# Substitutions in a minibinder against an HPF/RaiA family protein

An arginine at the end of a β-strand was the landmark of this site, with side chains from both a helix and a strand of the binder gathered around it. It belonged to the target, an HPF/RaiA family ribosome-associated protein from Planctomycetota. Every structure and binding outcome described here came from computation, not from experiment.

Target sequence: MRIQVFARNVTLAPSLAEFIERRLQFALGRFSSRVNEVMVRLDDLNGPRGGVDQQCRIDASVLPSAHKTAAGKGASIHAAVCQAADRIARAVRKDLTRRRTCRVRAGRRAGM

Starting binder, 63 residues: MIEFEEAKRRAIRLVRRYNRKRGVRLRMFLYYKKDGVWYFIFRDDKGNVNFVYIFDRRRRRRQ

Backbone model:
């Protein structure tokens, strides 16, 4: 599982890099044989009117050809990362389960 | 292992990809590697700072 991070106007300290890697390994590590690439995008959205000011978007490439995306928001970048990580893990899990089920159902319906 | 030139190419691709619609010019002005992670820092001509992490995984543990 390859991880890359892009951030605009969010300072990336080494401790944040470690946090992101650790959280993604916790969330996706069990799927690491099927998750090829994980791209994390961090933005400090200038929301001066009381909006959410930290956003994390995660894109996961799921073999053989699926792409899943999820986003998280929060008052802190850590909260945004946590929310996005939980959501991408759920999306990947559901996709892998659905593909297995659909293959079985498609074969049953076609094979009459 | 990710060599510097490959890490640089990936970082340039990412920073260009996520700034394509902004019509800005980008300049890399700092890079370094620490604890298996490449850090690339770009500045655009509008004063924004863009950071890219390239994780170079050396561990052979399976999860």
């Amino acid at each position: 599982m390859r991880i890359q991070v892009f951030a605009r106007n969010v300072t990336l300290a080494p401790s944040l890099a470690e946090f992101i890697e650790r959280r993604l390994q916790f969330a996706l590590g069990r799927f690491s044989s099927r998750v090829n690439e994980v791209m994390v995008r961090l933005d400090d959205l200038n929301g001066p009117r009381g909006g959410v000011d930290q956003q994390c978007r995660i894109d996961a490439s799921v073999l053989p050809s699926a792409h899943k995306t999820a986003a998280g928001k929060g008052a802190s970048i850590h909260a945004a990362v946590c929310q996005a990580a939980d959501r991408i893990a759920r999306a990947v899990r559901k996709d892998l389960t659905r593909r297995r089920t659909c293959r079985v159902r498609a074969g049953r319906r076609a094979g009459m | 292992m990710i060599e510097f030139e490959e890490a640089k190419r990936r970082a340039i691709r990412l920073v260009r990809r996520y700034n394509r619609k902004r019509g800005v010019r980008l300049r890399m002005f700092l890079y370094y590697k620490k604890d298996g992670v490449w850090y690339f820092i770009f500045r655009d001509d509008k004063g924004n700072v863009n950071f890219v992490y390239i994780f170079d995984r050396r561990r052979r543990r399976r999860q």

The binder's third strand paired with that target strand, its V49, F51, Y53 and F55 forming backbone hydrogen bonds with target N9, A7, V5 and I3, respectively. The binder's first helix lay across target Q4, F6, M39 and R41 and reached the landmark arginine, R8. Each mutant was built on the best design so far, called the reference, and compared with it. The starting binder was the first reference.

## 1. K34V/N48S

For the binder carrying K34V/N48S, predicted association with the target was on par with the reference. Binder K34, on the first strand, had only grazed target P14, and valine made no lasting contact. On the third strand, S48 lay against target R8, whereas N48 had hydrogen-bonded to target N9. The salt bridge between binder R57 and target E21 also disappeared, so these polar contacts seemed dispensable or readily offset. Neither substitution was kept.

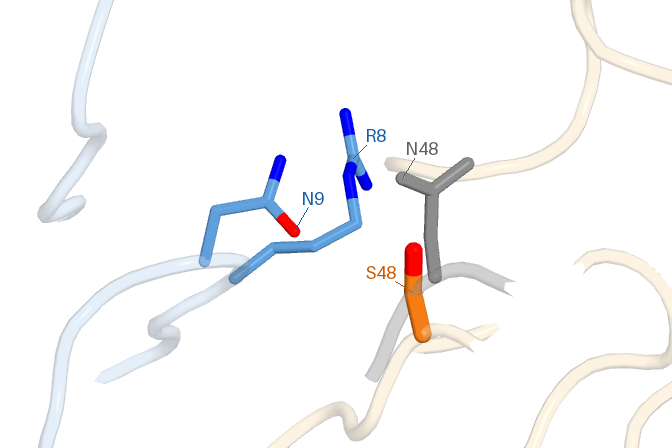
Binder N48S beside target R8 and N9, with the old side chain in gray, the new one in orange and target residues in blue. In every panel, a dashed line is a polar contact in that particular model; the discussion ignores those that don't recur across predictions.

## 2. R22V

Predicted affinity following R22V turned out lower. Binder R22, on the first helix, had rested against target R8 despite their shared positive charge, and the mutant could not be placed reliably on the target. Arginines can stack through their flat guanidinium groups, so that contact may have outweighed the repulsion. Valine is also a poor helix former. The reference kept R22.

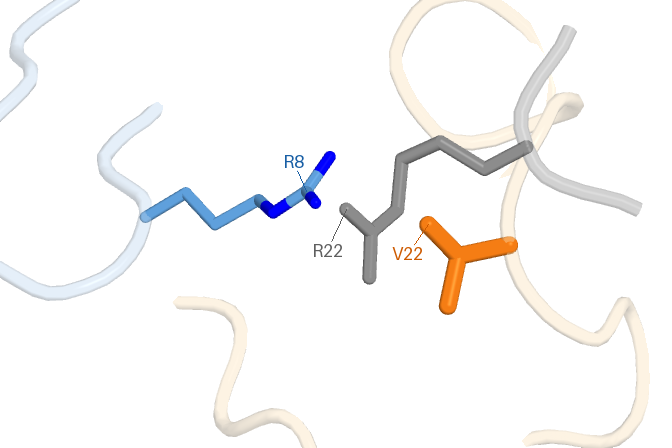
Binder R22V next to target R8.

## 3. F51L/I54R

Placed in the reference, F51L/I54R seemed strongly unfavorable to predicted binding. Both positions lay on the pairing strand, where F51 had covered target V10, T11 and L12, and I54 had leaned on target Q4. No dependable model of the mutant complex emerged. Altered packing at 51 or a new charge at 54 could have been responsible, and both were discarded.

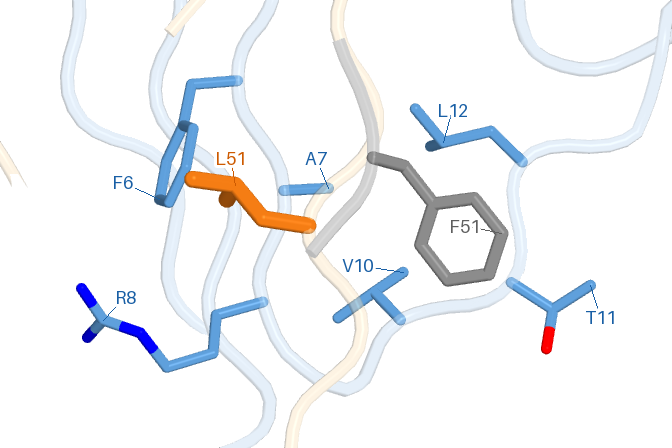
Binder F51L, overlaid on the reference pose, near target A7, V10, T11 and L12.

## 4. K34I/F55K

If tested, K34I/F55K was expected to come out far behind the reference. Binder K34 had been marginal to the interface, but F55, on the pairing strand, had nestled among target I3, V5, A17 and E21. The mutant's position on the target was uncertain. A lysine in that largely nonpolar patch was the likelier cause, although the pair did not isolate it. The reference stood.

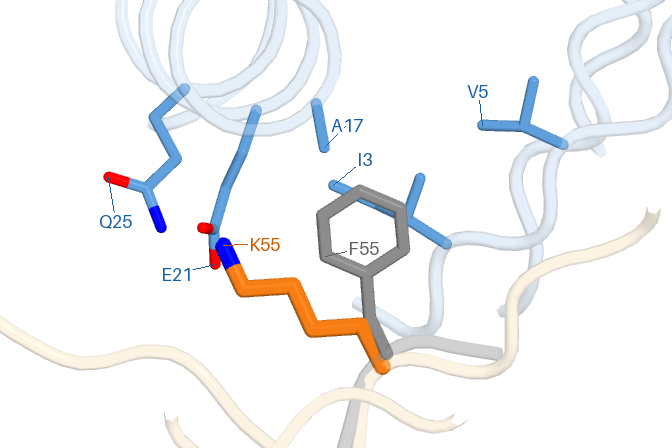
Binder F55K, superimposed on the reference pose, with target I3, V5, A17, E21 and Q25.

## 5. Y39N/Y53I

With Y39N/Y53I, the binder was predicted to grip the target far worse. Binder Y53 had sat against target V5, L12 and A17 and hydrogen-bonded to the backbone of target L12 and A13. Binder Y39, on the second strand, had skimmed target L12, P14 and A17. Removing both rings may have left this patch poorly covered, but there was no trustworthy pose to confirm it. Both substitutions were dropped.

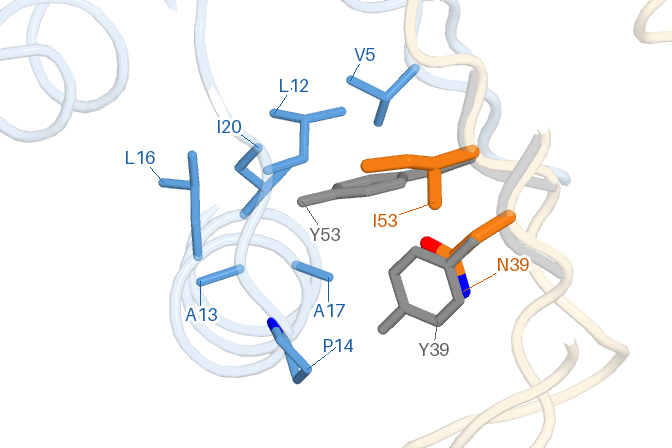
Binder Y39N/Y53I, laid onto the reference pose, around target V5, L12, A13, P14 and A17.

## 6. N19I/F51W

Where N19I/F51W was made, the binder's computed affinity slipped. Binder N19, on the first helix, had hydrogen-bonded to target R8, which an isoleucine side chain cannot do. Tryptophan meanwhile added bulk where F51 had met target V10, T11 and L12. Either could have mattered, and the modelled complex was too uncertain to tell them apart. Neither was carried forward.

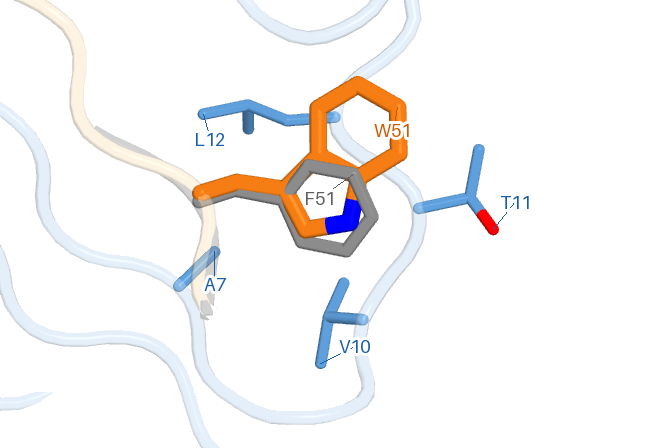
Binder F51W alongside target A7, V10, T11 and L12.

## 7. R22K

For the binder carrying R22K, predicted association was heavily disfavored relative to the reference. Lysine kept the positive charge that binder R22 had held near target R8, yet no reliable pose was found. Together with R22V, this suggested that the guanidinium group itself was useful. Lysine may have retained the repulsion while losing the broad contact that compensated for it. R22 stayed.

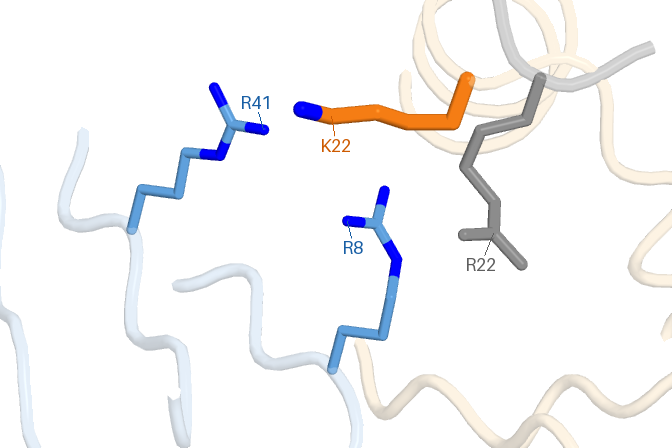
Binder R22K, overlaid on the reference pose, with target R8 and R41.

## 8. V49Y/N50F

Modelled affinity following V49Y/N50F turned out lower. On the pairing strand, V49 had held target N9 through its backbone, while N50 had touched target F6 and hydrogen-bonded to target R8. Phenylalanine could not supply that side-chain bond, and two new rings may have crowded this end of the strand. With the mutant's placement unresolved, both explanations remained tentative. The reference was unchanged.

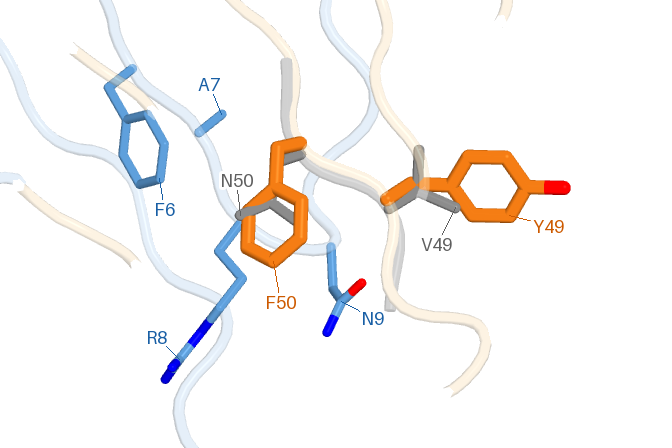
Binder V49Y/N50F opposite target F6, A7, R8 and N9.

## 9. R57L

Introduced into the reference, R57L appeared unfavorable to predicted binding. Binder R57, in the loop after the pairing strand, had formed a salt bridge with target E21, and the leucine mutant had no well-defined pose. Losing the bridge was a tempting explanation, but mutant 1 had lost it at no evident cost, so the contacts did not fully account for this result. R57 was retained.

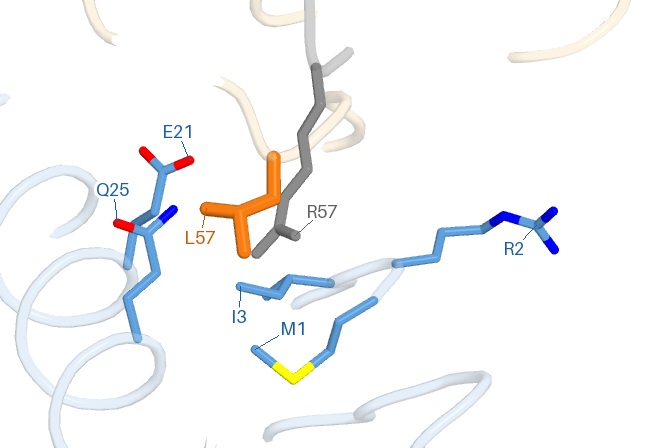
Binder R57L, superimposed on the reference pose, near target M1, R2, I3, E21 and Q25.

## 10. Y39W/F51W

If put to the test, Y39W/F51W was expected to fall far behind the reference. Binder Y39 had brushed target L12, P14 and A17, and binder F51 had also reached target L12. Two larger rings may have overfilled the space around that leucine, though the complex could not be modelled with any certainty. As in mutant 6, F51W had a companion and could not be blamed alone. The pair was set aside.

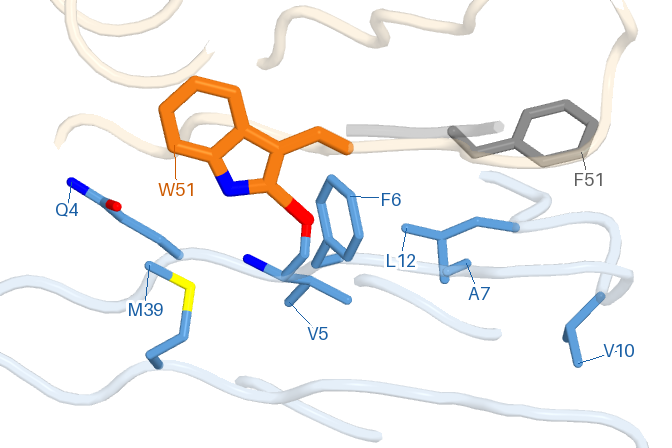
Binder F51W with target residues including F6, A7, V10 and L12.

## 11. Q63Y

With Q63Y, the binder was predicted to grip the target about the same. This was the binder's last residue, at the tip of its tail, and neither glutamine nor tyrosine made a persistent contact with the target. An aromatic ring apparently offered nothing without a surface to rest on, and it was not kept.

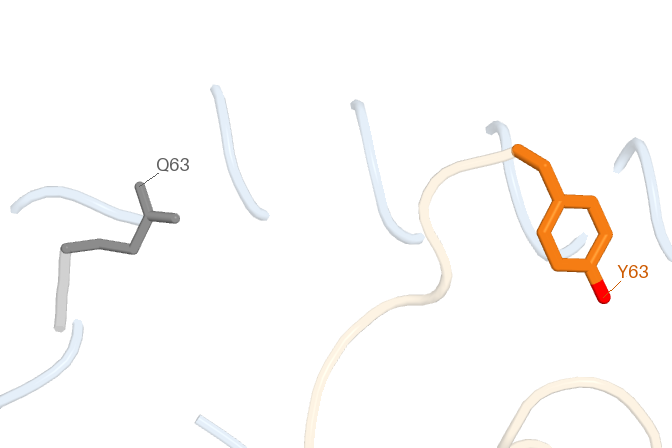
Binder Q63Y, with the old binder laid onto the new pose and no target residue near enough to be drawn.

## 12. V52L

Where V52L was made, predicted affinity fell sharply. Binder V52, in the middle of the pairing strand, had made only glancing contact with target V5 and F6, too little to explain so large a loss. The mutant yielded no credible pose. Valine's β-branched side chain suits strands, and the longer leucine may have disturbed the strand or its packing within the binder. V52 remained.

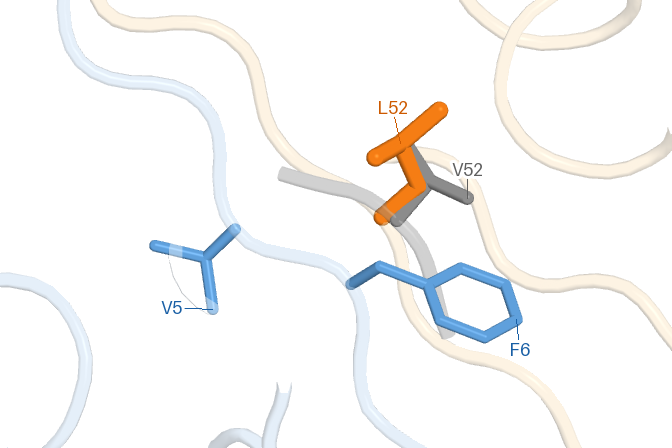
Binder V52L beside target V5 and F6.

## 13. N48D/F51T

For the binder carrying N48D/F51T, predicted association was favored over the reference. Binder D48 kept the hydrogen bond to target N9 and packed more closely against it, while bringing a negative charge near target R8. Binder T51 preserved the backbone pairing with target A7 and the contact with L12, but gave up V10 and T11. Charge complementarity or threonine's preference for strands could have helped. This mutant became the reference, carrying both substitutions forward.

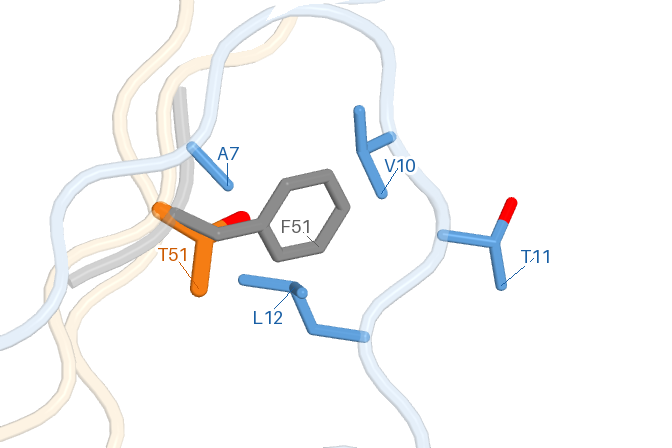
Binder F51T facing target A7, V10, T11 and L12.

## 14. D48S

Computed affinity following D48S turned out essentially unchanged. Serine exchanged the aspartate's contacts with target N9 for one with target R8, and binder Y39 and I41 settled against target L12. The negative charge thus seemed unnecessary. Since S48 had brought no gain in mutant 1, this pointed toward T51 as the source of the preceding improvement. The reference kept D48.

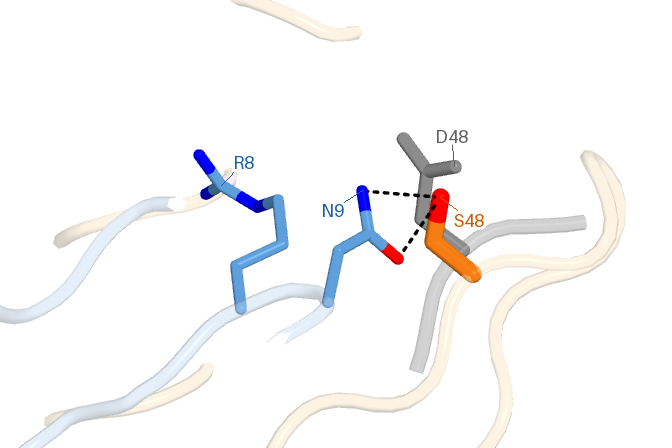
Binder D48S next to target R8 and N9.

## 15. L14V/Y39F

In the reference, L14V/Y39F seemed inconsequential for predicted binding. On the binder's first helix, L14 had touched target Q4 and M39, and valine touched F6 and M39. Binder Y39 by now rested on target P14, which phenylalanine only brushed. Both substitutions preserved much of the original side-chain character, which may explain the tolerance. Neither was adopted.

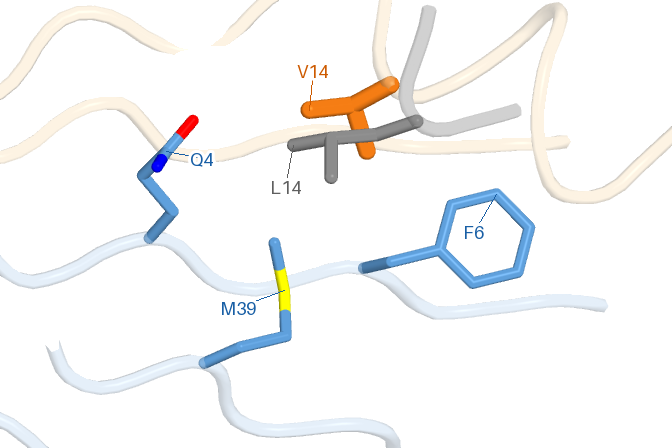
Binder L14V with target Q4, F6 and M39.

## 16. Y53L

If tested, Y53L was expected to come out far ahead of the reference. Binder L53 kept the backbone pairing with target V5 and the packing against V5, L12 and A17. In this reference, Y53 had already lost its hydrogen bonds to the backbone of target L12 and A13, so leucine may have fitted the nonpolar patch better without an unpartnered hydroxyl. The contacts alone did not explain the size of the gain. Isoleucine had fared very differently in mutant 5, but it branches differently and came with Y39N in the starting background. Y53L was kept.

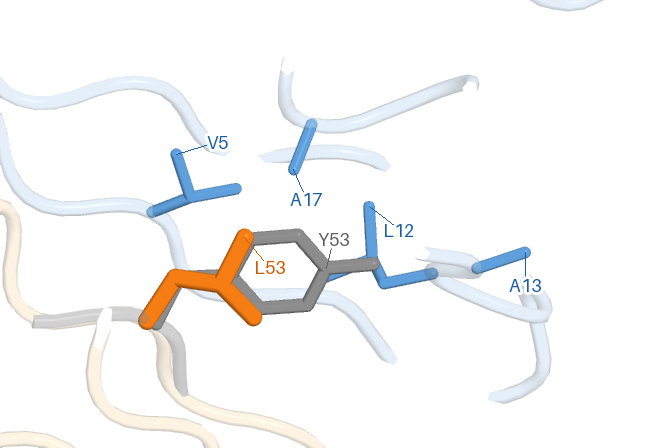
Binder Y53L among target V5, L12, A13 and A17.

## The best design

The best design was N48D/F51T/Y53L, predicted to bind far better than the starting binder through a confidently modelled interface.

Final sequence: MIEFEEAKRRAIRLVRRYNRKRGVRLRMFLYYKKDGVWYFIFRDDKGDVNTVLIFDRRRRRRQ

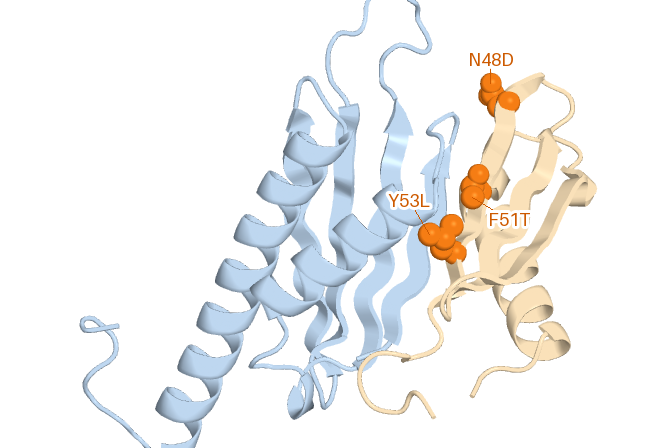
The whole final complex, with the target in pale blue, the binder in pale orange and the side chains changed by N48D/F51T/Y53L as orange spheres.

## What this target wanted from a binder

The predictions favored a binder strand whose positions 49, 51, 53 and 55 paired with the backbone of target N9, A7, V5 and I3. The best combination placed a small threonine at 51 beside target L12, with leucine at 53 and phenylalanine at 55 covering the nonpolar patch of target I3, V5, L12 and A17. Valine was preferred to leucine at binder position 52, despite scant target contact.

Around target R8, the favored designs kept hydrogen-bonding asparagines at binder positions 19 and 50 and an arginine at 22. Binder Y18 covered target F6, M39 and R41 but was never varied. Binder position 48 accepted several small polar residues, 14 and 39 tolerated a conservative pair of substitutions, and 63 seemed indifferent.

The predictions argued most directly against R22V, R22K, V52L and R57L. On the weaker evidence of paired substitutions, they also discouraged tryptophan at binder positions 39 and 51, aromatic rings at 49 and 50, and positive charge at 54 or 55.